The target is a phage related protein from Clostridium, possibly a single domain of it. The site combines helices, strands and loops, and the binder is a nanobody.

Target sequence: MSEIKDLRQEGVKTNIGGKEVNLYFDLNDLCDLEEEYGDATKALEAIRSIKGARHCLWIAMRKANEEITEKEVGALIPSSDFTPVTSNLAKALWGSLPEQKNEGTKENK

Starting nanobody: EVQLVESGGGLVQPGGSLRLSCTASGMSISIYNAGWYRQAPGNQRELAATIDFLGETKYADSVKGRFTISRDKNTVYLQMNSLKPEDTAVYYCHLLPVRGGRPGPSYWGQGTQVTVSS

The predicted pose of the binder on its target:
């Protein structure tokens, strides 16, 4: 069997610049977010602001385009797309975070 | 005014290699879709290779495995290996900005001649 079957990390697909982009945060991205915000869950709060959303989107996108700047990321997103893109960005960040506290939702083992 | 400077063309023997460059002086092309097109005498301009702003590449069947498109901050490259006489053409750099999810006006280079003959 080919070991290439799982080459891509699962993420959230969203349209950016006329292309389907797979948004995800790998371990290095999460480390950068923790260094910047102190806590990975604070990055989820940062996404609620326009500037914080652009910054976190840039972190997710720079793996595919290492030369891209934050302002250039903003230039790719027309105002009509801001809500769906940031919603998908939040889903991607949530899905990439280490398991959250499970006190109220834990299933039987 | 955006100026595209193409270089790297010339005369080469069959089986040889050339590397074309297209530099957009004074600007980043990181959110551009880029490509190389070619036009032989008497023919229409045709696509040879493209690279989009996510780094995804596409090639015409006639050049697959022989040509490689790449880019950096302000330059698009075309590495051409195993050149054949049918690759003889004027090669044009093409840049299409991606803004607001829609393409803006495109930019074309002036062309650089590639001639493959013994």
């Amino acid at each position: 069997m080919s070991e290439i079957k799982d080459l891509r990390q699962e993420g959230v697909k969203t349209n950016i610049g006329g292309k389907e982009v797979n948004l995800y945060f790998d371990l290095n991205d999460l480390c950068d977010l923790e260094e910047e915000y102190g806590d990975a869950t604070k990055a989820l709060e940062a996404i609620r602001s326009i500037k914080g959303a652009r910054h976190c989107l840039w972190i997710a996108m720079r793996k595919a385009n290492e030369e891209i700047t934050e302002k250039e990321v903003g230039a790719l997103i027309p105002s009509s797309d801001f809500t769906p893109v940031t919603s998908n960005l939040a889903k991607a960040l949530w899905g990439s975070l280490p398991e959250q506290k499970n006190e109220g939702t834990k299933e039987n083992k | 005014e955006v100026q595209l400077v193409e270089s790297g063309g010339g005369l080469v023997q069959p089986g040889g290699s050339l590397r074309l460059s297209c530099t957009a002086s004074g600007m980043s092309i990181s959110i551009y879709n880029a490509g190389w097109y070619r036009q032989a005498p008497g023919n229409q301009r045709e696509l040879a290779a493209t690279i989009d702003f996510l780094g995804e590449t596409k090639y015409a069947d006639s050049v697959k495995g022989r040509f490689t498109i790449s880019r950096d901050k302000n330059t698009v490259y075309l590495q051409m290996n195993s050149l054949k006489p049918e690759d003889t053409a004027v090669y044009y750099c093409h840049l299409l900005p991606v803004r607001g999810g829609r393409p803006g006006p495109s930019y074309w280079g002036q062309g650089t001649q590639v001639t493959v003959s013994s």

Residues are numbered sequentially along each chain, not by an antibody scheme. At the outset, the nanobody's CDR1 lies against target Glu67, Ile68, Glu72 and Leu76. CDR2 meets target Lys19, Val21 and Asn65, and CDR3 reaches target Gly17, Ala75 and Leu76. All structures and binding outcomes here are computational estimates, and none has been measured. Each candidate is made from the best design so far, called the reference, and compared with it. Mutations are always in the nanobody.

The first candidate combines Ile31Leu in CDR1 with Gly55Ile in CDR2. Ile31 rests against target Ile68, Glu72 and Leu76, while Gly55 only grazes target Ala64. Computed binding goes up, and this becomes the reference. Leu31 keeps Glu72 and Leu76 but leaves Ile68, Ile55 meets target Asn65, and nanobody Leu54 gains Ala64. Added packing around CDR2 may outweigh the backbone hydrogen bonds lost by nanobody Ser30 and Gly100, though neither mutation can be credited alone.

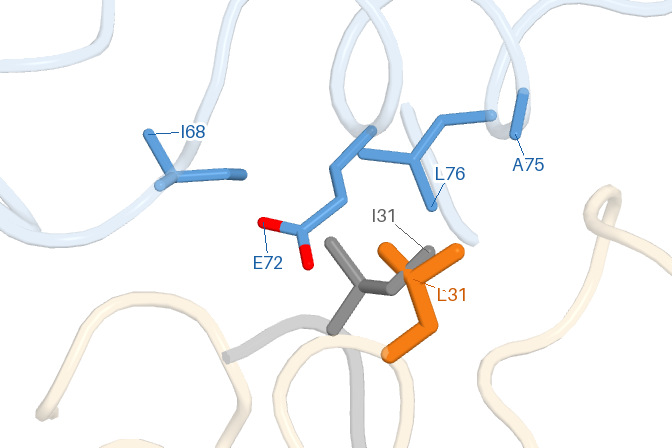
Ile31Leu beside target Ile68, Glu72 and Leu76, with the old side chain gray, the new one orange and target residues blue. Each close-up shows one of several predicted models, with close polar atoms joined by dashes; the text goes by what most predictions agree on, which may be fewer bonds.

Next come Phe53Tyr in CDR2 and Gly101Ser in CDR3. Phe53 sits among target Gly17, Lys19 and Leu76, with a backbone hydrogen bond to Asn65, and Gly101 skims target Ala75 and Leu76. The pair is predicted to strengthen binding and is carried forward. Tyr53 adds a hydrogen bond to the backbone of target Ile16 and trades Gly17 for Met61 and Ile68, whereas Ser101 hardly engages. A hydroxyl finding a backbone partner is a plausible explanation, but the serine may also contribute.

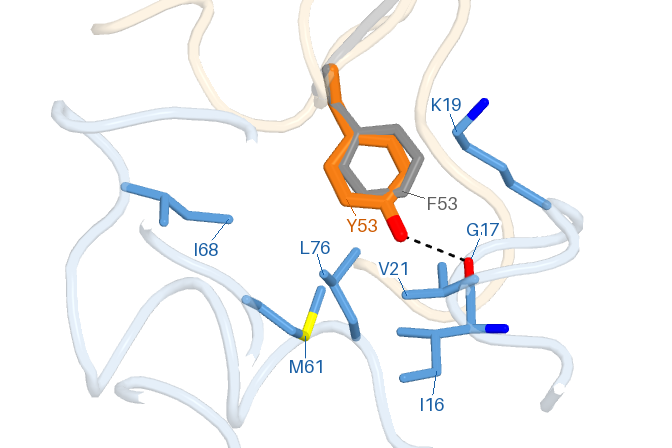
Phe53Tyr among target Ile16, Lys19, Met61, Ile68 and Leu76.

On this new reference, Leu31Arg is paired with Gly100Ala. Leu31 contacts target Glu72 and Leu76, and Gly100, in CDR3, brushes target Ala75, Leu76 and Pro78. The candidate ranks far worse and is dropped. It cannot be placed reliably on the target, so there are no new contacts to read. Arginine might look like a partner for Glu72, but its charge may be unwelcome beside Leu76.

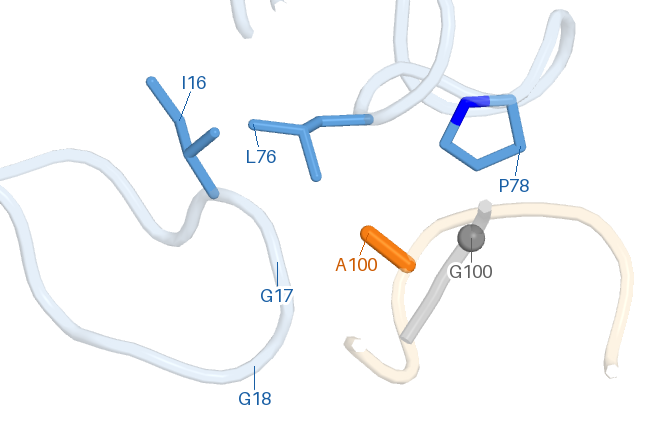
Gly100Ala near target Gly17, Leu76 and Pro78.

The following candidate carries Leu54Phe and Ser101Gln. Leu54, in CDR2, nestles against target Lys19, Val21, Met61 and Ala64, while Ser101 just reaches target Ala75. Computed binding falls sharply, and the reference stays. Phe54 has the same neighbours as the leucine and Gln101 leans on Ala75, but nanobody Tyr53 loses target Ile68. The larger ring may disturb the adjacent tyrosine, although the contacts scarcely explain so large a drop.

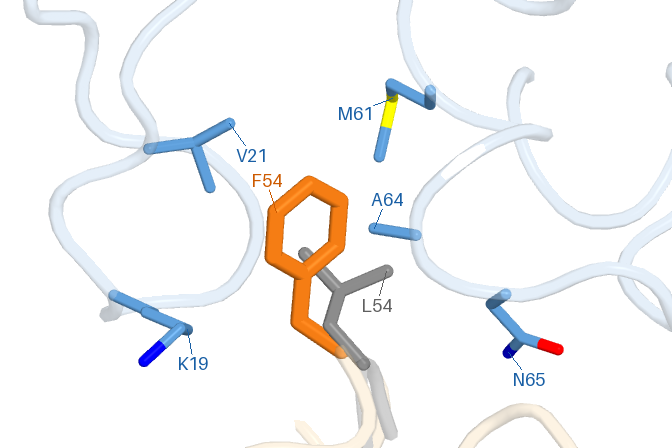
Leu54Phe against target Lys19, Val21, Met61 and Ala64.

Leu31Ile and Tyr53Phe restore two starting residues. Leu31 lies on target Glu72 and Leu76, and Tyr53 hydrogen bonds to target Ile16 while reaching Met61 and Ile68. Together the reversions are expected to reduce affinity, so neither is kept. Ile31 recovers Ile68, but Phe53 gives up Ile16, Met61 and Ile68 and returns to target Gly17. The leucine's shape, the tyrosine's hydroxyl or both may matter.

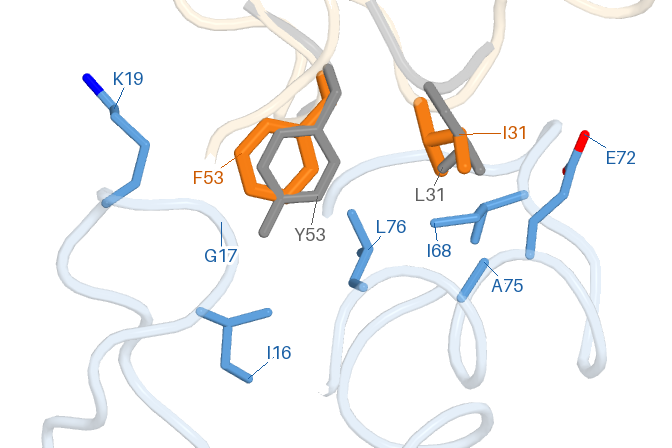
Tyr53Phe and Leu31Ile with target Ile16, Lys19, Ile68, Glu72 and Leu76.

Another candidate joins Leu31Trp to Arg99Tyr, replacing the leucine on target Glu72 and Leu76 and a CDR3 arginine that touches target Gly18. This is predicted to be strongly deleterious, and it is discarded. No dependable complex emerges. The indole could be too bulky for the leucine's place, or the arginine's charge could be missed.

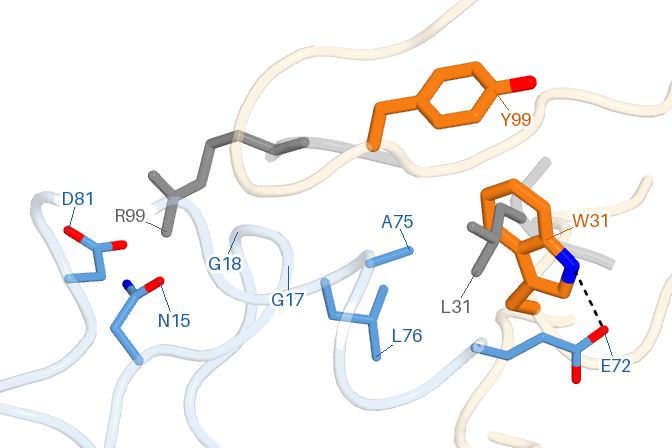
Leu31Trp and Arg99Tyr with target Gly18, Glu72, Leu76 and Asp81.

Ser30Gln and Leu31Asn put neighbouring amides into CDR1. In the reference, Ser30 hydrogen bonds to target Glu72, and Leu31 covers that residue and Leu76. The result ranks far below the reference, which stands. With the binding mode uncertain, one can only suggest that a polar asparagine makes a poor companion for Leu76, or that glutamine is too long for the serine's spot.

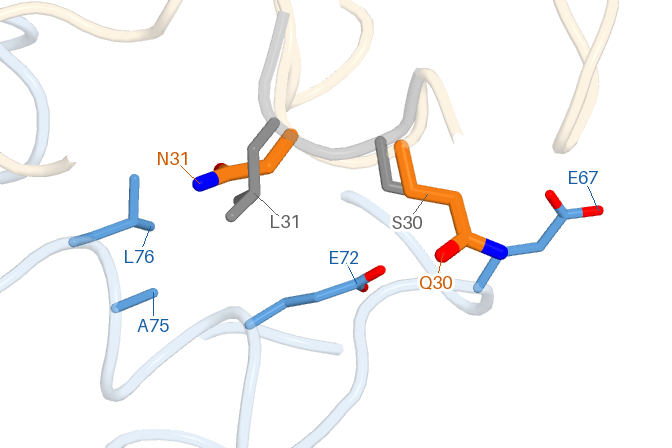
Leu31Asn and Ser30Gln, overlaid on the reference pose, near target Glu67, Glu72 and Leu76.

With Leu31Met and Val98Ile, both positions stay hydrophobic. Leu31 meets target Glu72 and Leu76, and Val98, in CDR3, meets target Gly17 and Leu76. Computed binding goes down, and the mutations are left behind. Each new side chain keeps its predecessor's partners, so the contacts do not account for the loss. Methionine's flexibility or isoleucine's extra bulk might carry a cost.

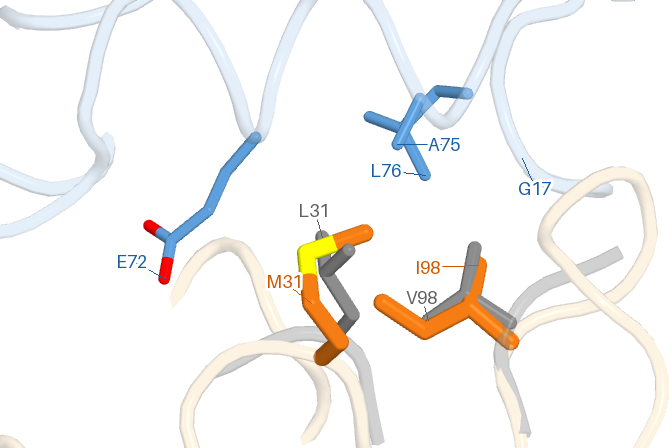
Leu31Met and Val98Ile beside target Gly17, Glu72 and Leu76.

Leu31Ala then comes with Ile55Leu, shortening the side chain on target Glu72 and Leu76 and moving the branch point of the one on target Asn65. The combination is predicted to weaken binding greatly and is not retained. Its position on the target is unresolved. Alanine probably cannot cover the surface that leucine does, though the change in CDR2 may share the blame.

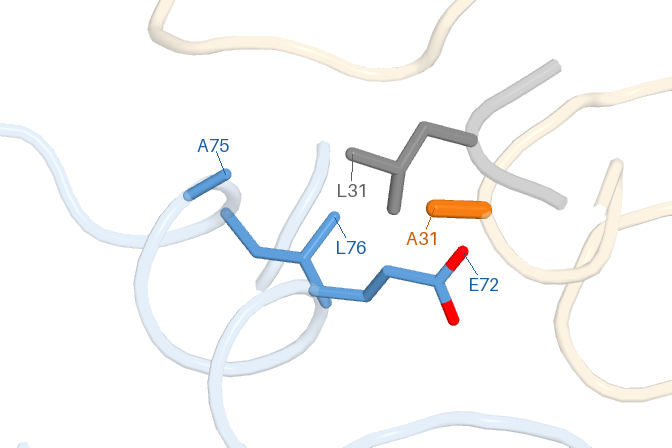
Leu31Ala facing target Glu72, Ala75 and Leu76.

The next pairing is Ser30Thr with Tyr53Phe. Both old residues make hydrogen bonds to the target, Ser30 to Glu72 and Tyr53 to the Ile16 backbone. The net effect is predicted to be about neutral, and the reference is unchanged. Those bonds disappear and Phe53 again lets go of target Met61 and Ile68, but Thr30 settles against Ile68 and Glu72. Threonine's methyl group may make up for the tyrosine, or each mutation may simply matter little.

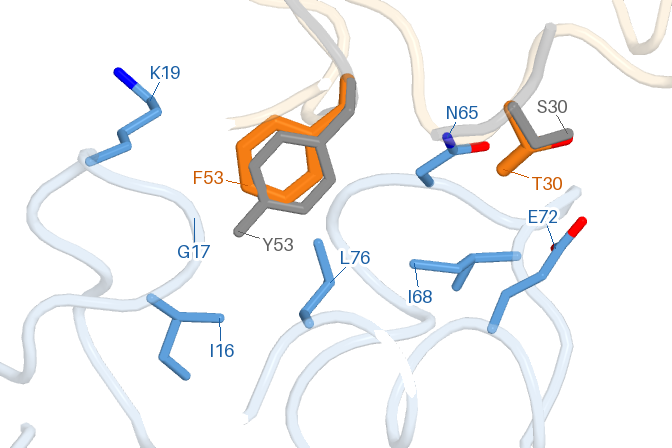
Tyr53Phe and Ser30Thr with target Ile16, Asn65, Ile68 and Glu72.

Leu31Phe and Leu54Val enlarge the leucine on target Glu72 and Leu76 and shrink the one on target Lys19, Val21, Met61 and Ala64. Affinity is expected to fall steeply, so both leucines stay. The modelled arrangement is too uncertain to interpret. A rigid ring may fit badly at position 31, and valine may be too short to span its patch.

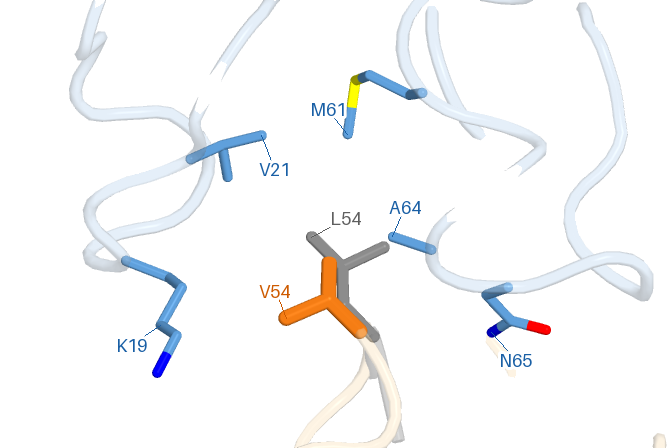
Leu54Val among target Lys19, Val21, Met61 and Ala64.

Tyr53Val is tried alongside Ser101Asn. The tyrosine bonds to target Ile16 and lies among Lys19, Met61, Ile68 and Leu76, while the serine has only a glancing contact with target Ala75. This candidate ranks much worse and is set aside, with no trustworthy picture of its interface. Valine has neither the ring nor the hydroxyl, so it would probably leave a gap in the middle of the site. The asparagine's part is unknown.

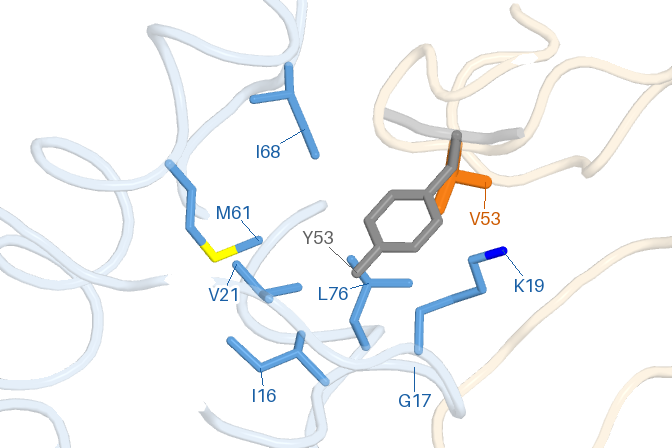
Tyr53Val surrounded by target Ile16, Lys19, Met61, Ile68 and Leu76.

Ser28Asp and Arg99Tyr each make the nanobody more negative. Ser28, in CDR1, sits at the edge of contact with target Glu72, and Arg99 rests on target Gly18. Predicted binding is far weaker, and neither mutation is adopted. No well-defined complex is obtained. Repulsion between the aspartate and Glu72 is plausible, but both candidates carrying Arg99Tyr fare badly, so that mutation is also suspect.

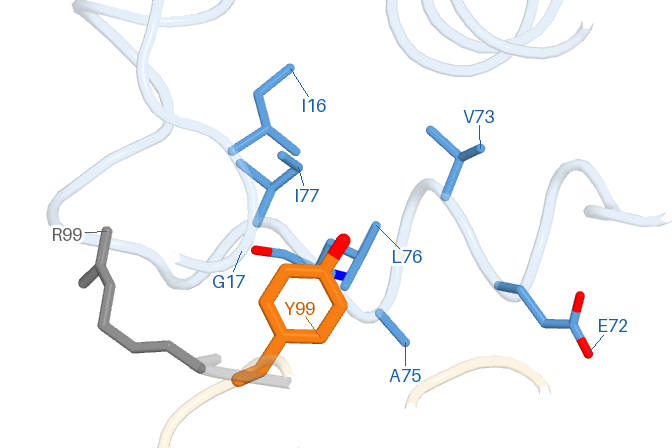
Arg99Tyr, overlaid on the reference pose, near target Ile16, Gly17, Ala75 and Leu76.

Leu31Lys and Ser101Lys add positive charge, where the leucine contacts target Glu72 and Leu76 and the serine grazes target Ala75. Computed binding goes down a long way, leaving the reference in place. The lysines cannot be located with any certainty. As with arginine, any attraction to Glu72 may fail to repay the loss of a nonpolar side chain at position 31.

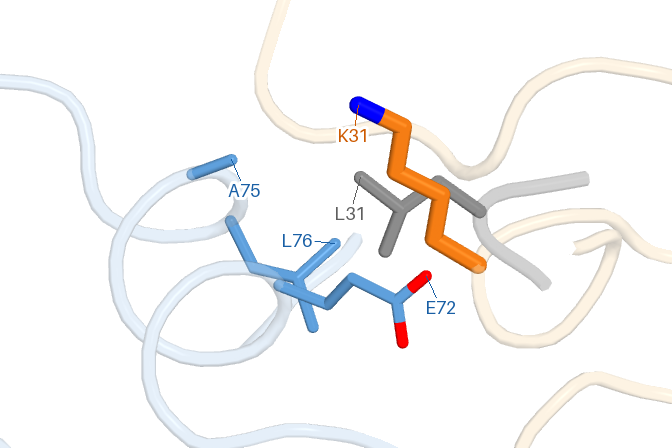
Leu31Lys next to target Glu72, Ala75 and Leu76.

Leu31Ala now appears with Tyr53Phe. Both old side chains touch target Leu76, with the leucine also on Glu72 and the tyrosine bonded to Ile16. The pair is predicted to be highly deleterious and is rejected. Ala31 keeps Glu72 but falls short of Leu76, Phe53 lacks the Ile16 bond, and nanobody Leu54 loses target Ala64. The earlier Leu31Ile and Tyr53Phe candidate differs only at position 31 and suffers less, which suggests that reaching Leu76 from there matters.

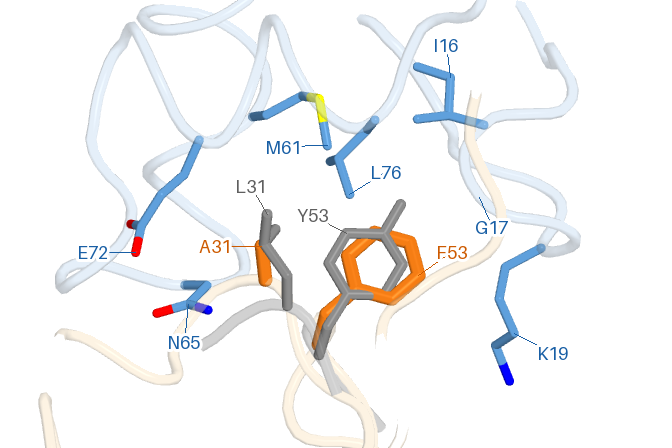
Tyr53Phe and Leu31Ala with target Ile16, Met61, Glu72 and Leu76.

Ser30Thr and Gly100Thr place a threonine in both CDR1 and CDR3. Ser30 has its hydrogen bond to target Glu72, and Gly100 makes only light contact with target Ala75, Leu76 and Pro78. These mutations are expected to enhance affinity, and the candidate becomes the reference. Thr30 fits against target Ile68 and Glu72, and Thr100 against Ala75. Nanobody Arg99 and Ser101 gain backbone-to-backbone hydrogen bonds with target Gly17 and Ala75, respectively, while Val98 leaves target Leu76 and Arg99 leaves target Gly18. Extra packing and a reseated CDR3 probably both help, though their shares cannot be separated.

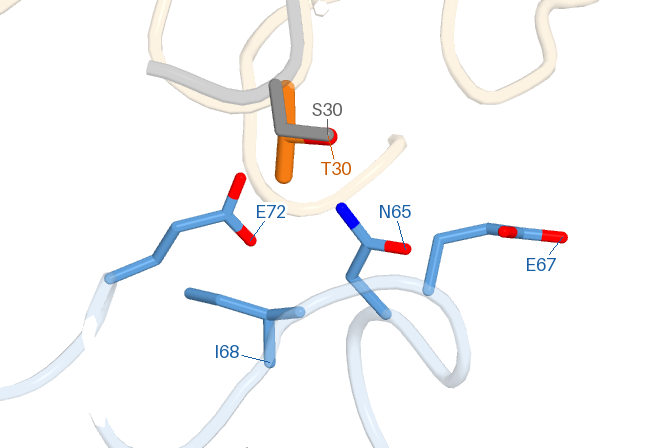
Ser30Thr beside target Asn65, Glu67, Ile68 and Glu72.

From there, Thr100Ser and Ser101Ile alter adjacent CDR3 residues. Thr100 leans on target Ala75, and Ser101 bonds to that residue's backbone and touches target Pro78. The candidate ranks worse and is not kept. Ser100 now hydrogen bonds to the backbone of target Gly17 and Ile101 moves onto target Leu76, but the backbone bonds from nanobody positions 99 and 101 are gone, and Leu54 loses target Met61. The new contacts seem a poor exchange for the loop's previous seating.

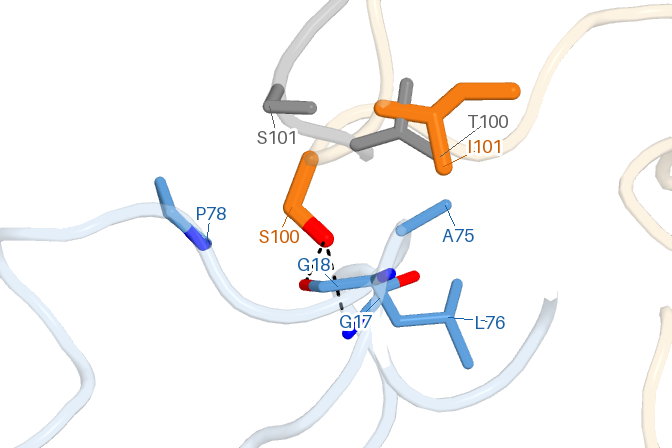
Thr100Ser and Ser101Ile near target Gly17, Ala75, Leu76 and Pro78.

The best design overall therefore carries Ser30Thr, Ile31Leu, Phe53Tyr, Gly55Ile, Gly100Thr and Gly101Ser. It ranks far better than the starting nanobody, and its interface is predicted with confidence.

Final nanobody: EVQLVESGGGLVQPGGSLRLSCTASGMSITLYNAGWYRQAPGNQRELAATIDYLIETKYADSVKGRFTISRDKNTVYLQMNSLKPEDTAVYYCHLLPVRTSRPGPSYWGQGTQVTVSS

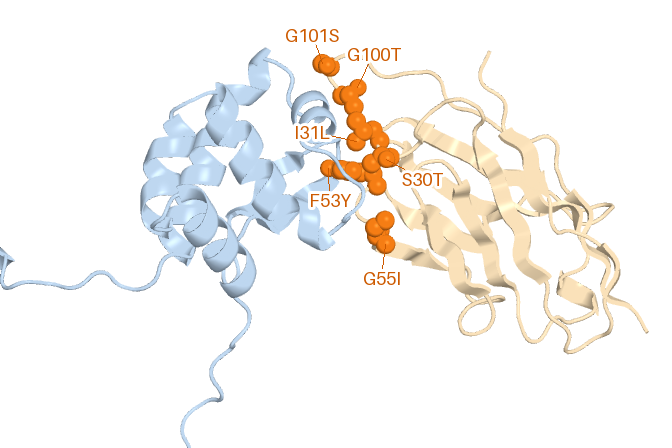
The whole final complex, with the target pale blue, the nanobody pale orange and the side chains that differ from the start as orange spheres.

For this target, the predictions favor a closely fitted, largely nonpolar centre supported by hydrogen bonds to the target's backbone. Since the mutations come in pairs, preferences at single positions remain inferences. In CDR2, nanobody position 53 appears to need an aromatic ring, preferably tyrosine to reach the backbone of target Ile16, although phenylalanine is tolerated alongside Thr30. Leucine at 54 covers target Val21, Met61 and Ala64, and isoleucine at 55 meets target Asn65. Nanobody Asp52 and Glu56, never varied, form salt bridges with target Lys19 in the final model.

In CDR1, the favored residues are threonine at 30, against target Ile68 and Glu72, and a medium-sized aliphatic side chain at 31, best of all leucine, that reaches target Leu76. In CDR3, they are valine at 98, arginine at 99, which forms a salt bridge with target Asp81, and compact threonine and serine at 100 and 101, with the loop's backbone bonded to target Gly17 and Ala75. The predictions argue against charged, polar, aromatic or very small residues at 31, against resizing Leu54, and against removing the ring at 53 or the arginine at 99. They also counsel caution with an acid at 28 and with anything larger than serine at 101.